Biochemist: The target is a DUF3467 domain-containing protein from Mesorhizobium, possibly just one domain of it.

Its sequence is: MQTPIEGDSMSPSIPPRRCDRHLDRAIRGQEKAERTDMNQRVEKIIDRPDAPEIFCDGTLAISFRQDVLRLTLYSDRIDAAERANINRVVVGQLSIPPAGFVDLYNQMTAVMARLTQAGKVHPVELPQQQASQEQFQQK

The starting design, a 68-residue minibinder, is: SNEEIIETLEEALEYVKQLREIMGDDVDEVVPNFSGRAYEVLYYLGIPTIQSYNKLIEEIEEAIEELQ

Predicted complex (target, then binder):
């Protein structure tokens, strides 16, 4: 489910062979369809000024159950009794179907590229061991 | 050292147990947001970080026992 780590370089630029340029174009979602021509699926965007804003410091976990992903959001709070300690308080859950999560991932990837290029963040590669490690697990 | 590795595993174990209590153990898989050090230790030990809560807990507990 969470598979591409930054730098998952698909060797990409090879156009589909003879086959289905239309399919390939649709699949690569040509980034233009995702970003530049959003109006192709024009629906009204209705503003709800009283929709709540949620602040979080991040996620405690992402879980998957019955075709729904859940991001458990937290905020850090300094412990009033022990100010050297920080508690992570759950502030919300975001449940999203896989299609919506894919859209979120694509948006985050684009933003991360811009933030990294601007020097605002420094992505850290995490080890890639989940699926392949099962083959080597003997105990 | 084994003591530092065990300490990291015990912290990760407690984290996963707390997550399980909050979210319930009827999820198929979880991806806990471990610290970078915990990810490195789990990777070194060959423990997948995307699993059910119970399997992840079991493997961490077994690793602690093996290192003691």
């Amino acid at each position: 489910m969470q598979t591409p780590i930054e730098g998952d370089s698909m060797s990409p630029s090879i156009p589909p062979r003879r086959c289905d340029r239309h399919l390939d174009r649709a699949i690569r979602g040509q980034e233009k369809a995702e970003r530049t021509d959003m109006n192709q699926r024009v629906e009204k965007i209705i503003d709800r000024p009283d929709a709540p804003e949620i602040f979080c410091d991040g996620t405690l976990a992402i879980s998957f159950r019955q075709d729904v992903l859940r991001l458990t959001l937290y905020s850090d709070r300094i412990d009033a009794a022990e100010r050297a300690n920080i508690n992570r308080v759950v502030v919300g859950q975001l449940s999203i179907p896989p299609a919506g999560f894919v859209d979120l991932y694509n948006q985050m990837t684009a933003v991360m590229a811009r933030l990294t290029q601007a020097g605002k963040v420094h992505p850290v590669e995490l080890p890639q061991q989940q699926a392949s490690q099962e083959q080597f697990q003997q105990k | 050292s084994n003591e530092e590795i065990i300490e990291t595993l015990e912290e990760a174990l407690e984290y996963v147990k707390q997550l399980r209590e909050i979210m319930g153990d009827d999820v198929d898989e979880v991806v806990p947001n471990f610290s970078g050090r915990a990810y490195e230790v789990l990777y070194y030990l060959g423990i997948p970080t995307i699993q059910s809560y119970n399997k992840l807990i079991e493997e961490i507990e077994e690793a602690i026992e093996e290192l003691q």

Where is the site?

Structural biologist: Mainly along the target's strand from T59 to R65, with a second patch around L126 and P127. The binder pairs a short strand of its own with the target's. Every structure and binding outcome here is a computed prediction, not a measurement.

Biochemist: Each round alters the working design, the best so far, and is compared with it. The first substitution is I50V, at a binder loop position with no stable target contact. Does it improve affinity?

Structural biologist: No, predicted affinity is steady. Valine makes no lasting contact either, so I50 stays.

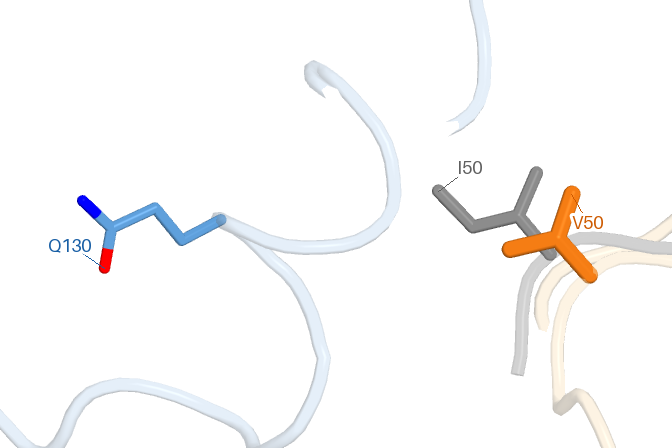
I50V near target Q130, with the old side chain gray, the new one orange and target residues blue. Dashes in these pictures mark polar contacts in a single prediction; the description keeps to bonds found in a majority of the models.

Biochemist: Binder strand residue D28 pairs backbones with target F64 and hydrogen-bonds to the backbone of Q66. Does D28E tighten or loosen binding?

Structural biologist: Seemingly neither, in the prediction. Glutamate preserves the pairing and trades the Q66 bond for contact with target R65, perhaps an even exchange. D28 stays.

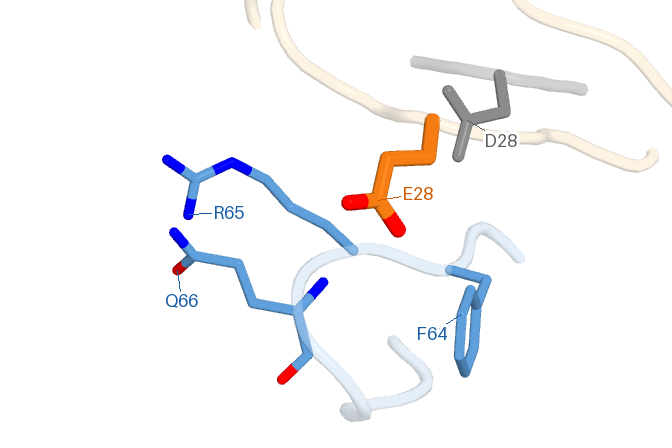
D28E beside target F64, R65 and Q66.

Biochemist: Binder loop residue D26 lies against target R65, forming a salt bridge and a backbone hydrogen bond. Is D26V bad news?

Structural biologist: Yes, predicted binding suffers. The variant cannot be placed reliably on the target. Valine cannot form the salt bridge, which is a likely cause.

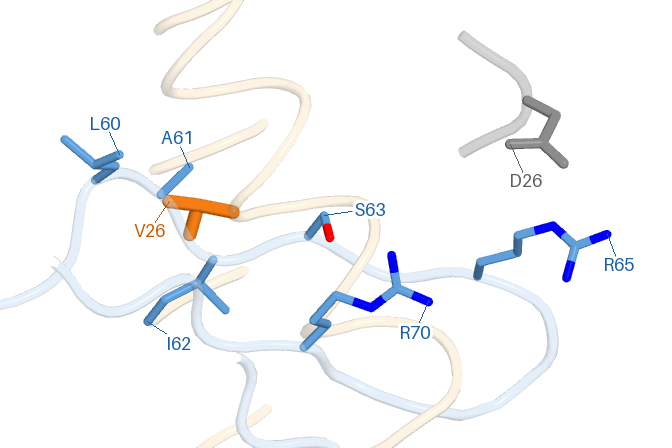
D26V laid onto the earlier design's pose, with target L60 to S63, R65 and R70.

Biochemist: Binder L19, in the first helix, touches target L60. So does binder loop residue N33, which also hydrogen-bonds to the backbones of target T59 and L60. Do L19K and N33D together improve affinity?

Structural biologist: No, predicted affinity drops, and no trustworthy pose emerges. New charges beside a hydrophobic leucine may be costly, but neither substitution can be blamed alone.

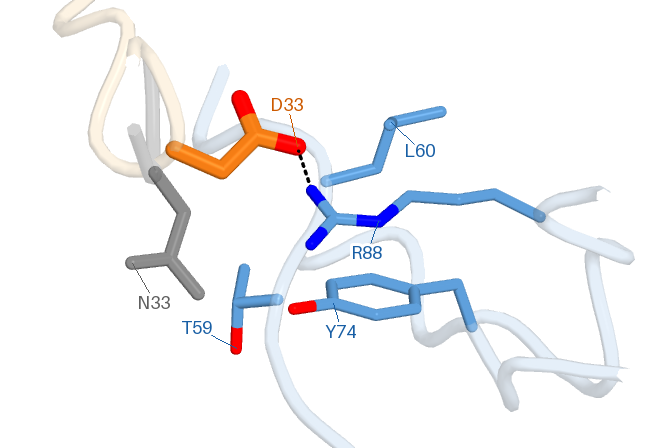
N33D with target T59, L60, Y74 and R88.

Biochemist: M23, in the binder's first helix, only grazes target A61, S63 and T72. With M23E, is binding tightened or loosened?

Structural biologist: Tightened greatly, by the look of the prediction. E23 hydrogen-bonds to target S63, and the binder shifts. Its Y43 meets target Q130, while its D26 loses the backbone bond to R65 and its V27 eases off S63. Glutamate probably suits this polar spot, near target R70, better than methionine. M23E enters the working design.

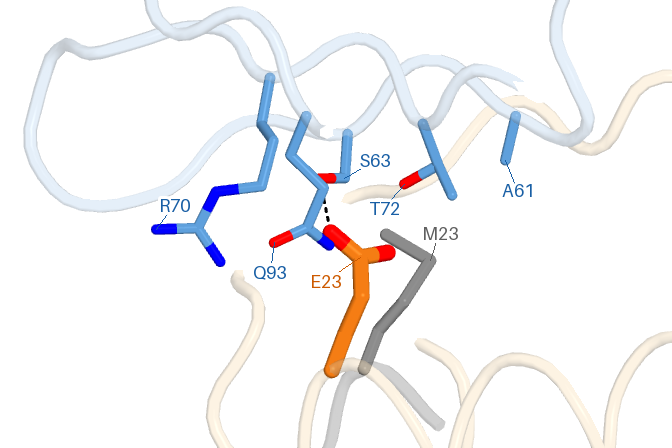
M23E among target A61, S63, R70, T72 and Q93.

Biochemist: Y43, in the binder's second helix, now touches and hydrogen-bonds to target Q130. Is Y43M bad news?

Structural biologist: No, the prediction is neutral. Methionine rests on target P127 and A131 instead, which may offset the lost bond. Y43 stays.

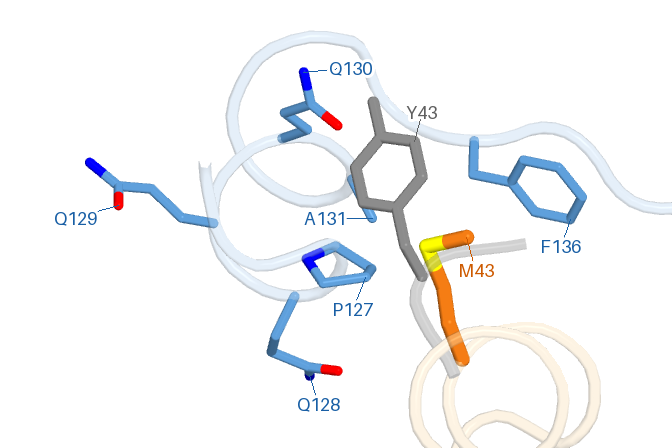
Y43M with target P127 to A131 and F136.

Biochemist: Y39, on the same helix, currently has no persistent target contact. Does Y39E improve affinity?

Structural biologist: No, computed affinity holds level. Glutamate reaches target P127. In the shifted pose, target R65 gains a backbone hydrogen bond with binder E23 but loses packing with binder D26, changes that may cancel. Y39 stays.

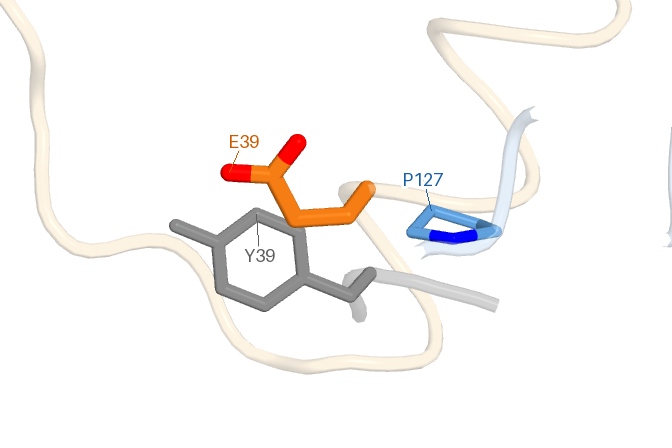
Y39E beside target P127.

Biochemist: Binder loop residue V27 just brushes target S63 and F64. Does V27W tighten or loosen binding?

Structural biologist: It loosens it, as modelled. Tryptophan spreads over target S63, F64, R65, V68 and R70, and the binder moves. Despite gains elsewhere, binder D26 loses packing with R65, and binder D28 loses packing with F64 and its Q66 bond. The bulky ring seems to gain its contacts at its neighbors' expense.

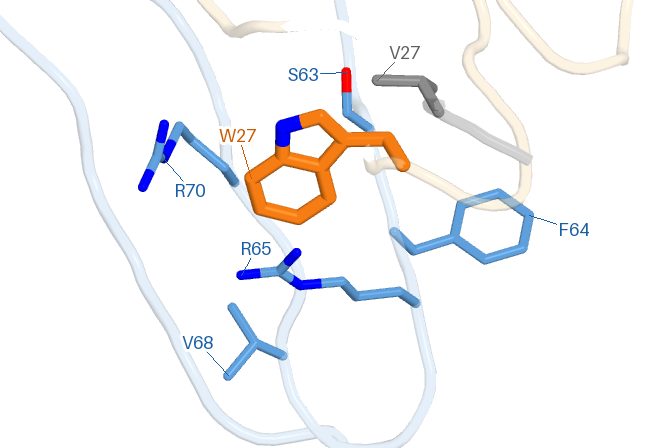
V27W with target S63, F64, R65, V68 and R70.

Biochemist: Binder N33 bonds to target T59 and L60, while binder loop residue G46 hardly reaches target Q138. Is N33W with G46A bad news?

Structural biologist: Yes, binding is expected to suffer. W33 keeps the L60 contacts but loses the T59 bond, and A46 has no regular partner. The pose shifts, taking binder Y43 off target Q130. The missing bond is a plausible cause, though the two substitutions are not separated.

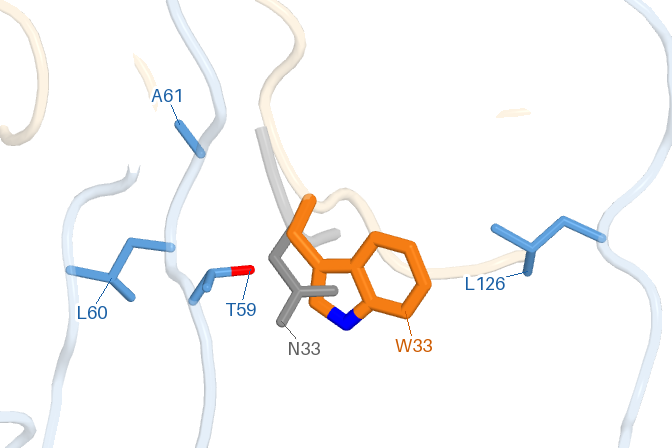
N33W with target T59, L60, A61 and L126.

Biochemist: Does N33I alone, at that same contact with target T59 and L60, improve affinity?

Structural biologist: No, modelled affinity falls. Isoleucine touches both and keeps the L60 backbone pairing, but its side chain cannot hydrogen-bond to T59. Binder D26 also loses packing with target R65 as the pose moves. Every replacement tried for N33 lacks its amide, which suggests that group matters.

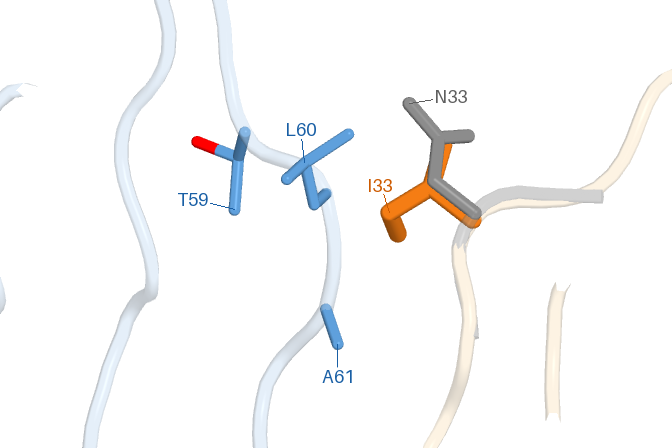
N33I with target T59, L60 and A61, the old binder laid onto the new pose.

Biochemist: L45, in the binder's second helix, skims target Q138. With L45Y, is binding tighter or looser?

Structural biologist: Apparently neither, as computed. Tyrosine finds no stable contact, so the position is probably peripheral. A shift separates binder Y43 from target Q130 at no evident cost. L45 stays.

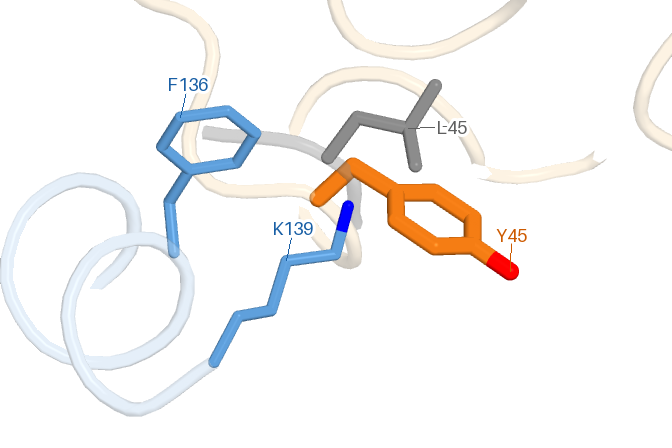
L45Y near target F136 and K139.

Biochemist: Binder L19 sits against target L60 and A61, and binder strand residue E29 pairs backbones with target F64. Is L19I with E29K bad news?

Structural biologist: Yes, predicted binding weakens. Both positions keep their contacts. The binder shifts, its E23 bonding to target T72, its V27 meeting S63 and its Y43 leaving Q130. These contacts don't explain the decline, and either substitution could be responsible.

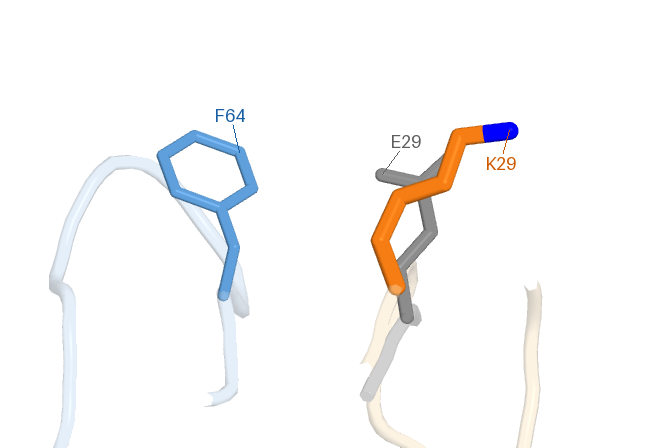
E29K beside target F64.

Biochemist: Y15, in the binder's first helix, leans on target L60 and hydrogen-bonds to its backbone. G36, in the second helix, has no consistent contact. Do Y15F and G36L improve affinity?

Structural biologist: Yes, predicted affinity improves. F15 still touches L60, without the hydrogen bond, and L36 reaches target V124. The pose shifts, and binder Y43 leaves target Q130. Added hydrophobic contact may be the reason, but the credit can't be divided. Both join the working design.

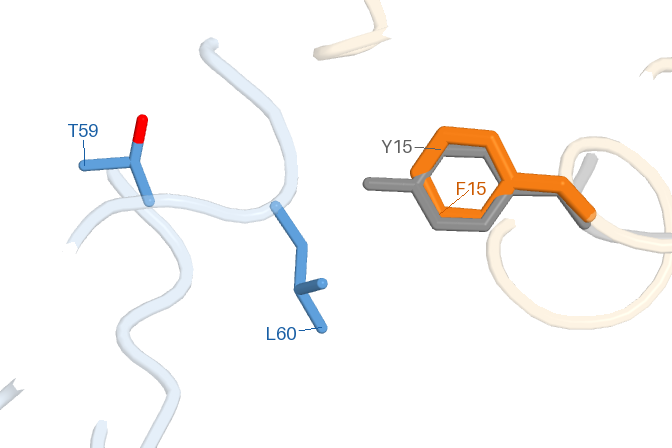
Y15F beside target T59 and L60.

Biochemist: Binder E23 now has a salt bridge to target R70 as well as its S63 bond. Does E23Q tighten or loosen binding?

Structural biologist: It loosens it, going by the prediction. Glutamine hydrogen-bonds to target S63 and T72 but loses the salt bridge. Since the two side chains are similar in size, the negative charge probably matters.

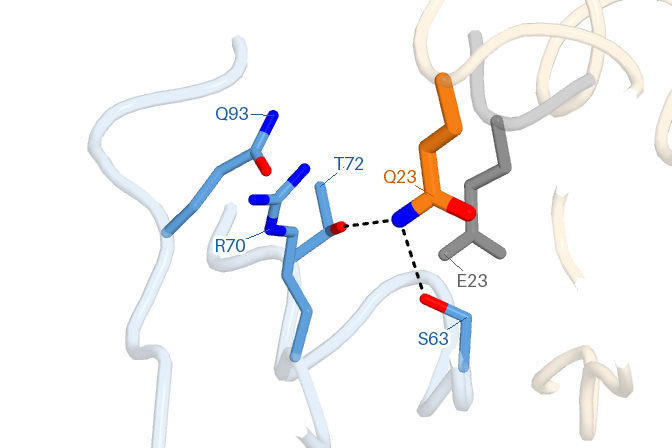
E23Q among target S63, R70, T72 and Q93.

Biochemist: Binder E29 still holds target F64 only through the backbone. Is E29F bad news?

Structural biologist: No, good news: predicted binding rises. F29 keeps the pairing and also packs against F64, while binder V27 regains target S63. Contact between the aromatic rings likely reinforces the paired strands. E29F is carried forward.

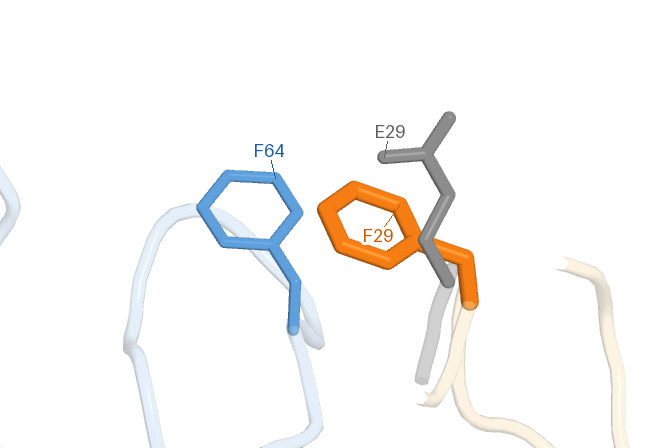
E29F beside target F64.

Biochemist: In this working design, binder D28 pairs with and rests against target F64, and bonds to the Q66 backbone. Does D28E improve affinity here?

Structural biologist: No, expected affinity is about the same. Glutamate keeps both F64 contacts and again loses the Q66 bond, suggesting that this bond alone contributes little. D28 stays.

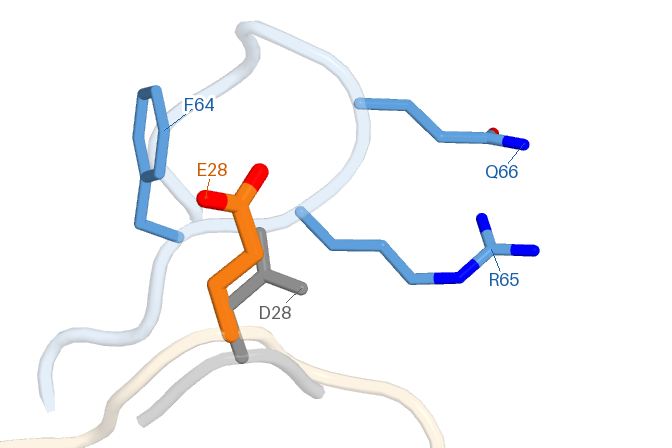
D28E with target F64, R65 and Q66.

Biochemist: Which design is best overall?

Structural biologist: The one carrying Y15F, M23E, E29F and G36L. It is predicted to bind far better than the start, with a confidently modelled interface.

Its sequence is: SNEEIIETLEEALEFVKQLREIEGDDVDFVVPNFSLRAYEVLYYLGIPTIQSYNKLIEEIEEAIEELQ

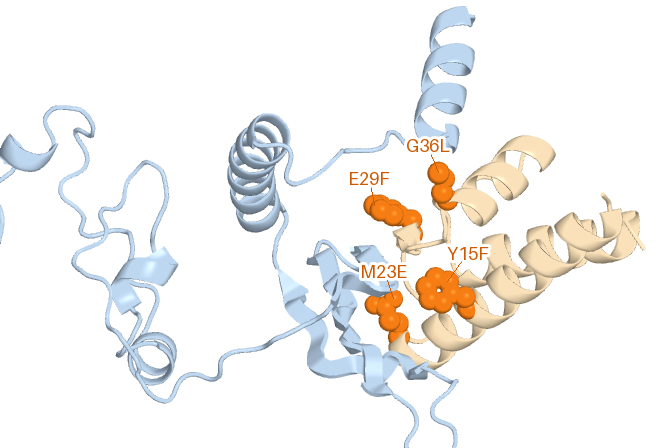
The final complex, with the target pale blue, the binder pale orange and side chains that differ from the start as orange spheres.

Biochemist: What does this target want from a binder?

Structural biologist: The predictions favor a binder strand, positions 28 to 31, paired with target I62 and F64, with phenylalanine at 29 against F64. They favor acidic side chains at binder 23, near target S63 and R70, and at 26, against target R65, although the R70 salt bridge is not seen in the final complex. Around target L60 they favor the binder's hydrophobic F15 and L19, with N33 bonding to the target T59 backbone. F15 is supported only together with L36, whose V124 contact does not persist.

Binder positions 28, 39, 43, 45 and 50 tolerate the substitutions tried, without gain. The predictions argue against removing the charge at 23 or 26, replacing N33, putting tryptophan at 27, or combining L19I with E29K.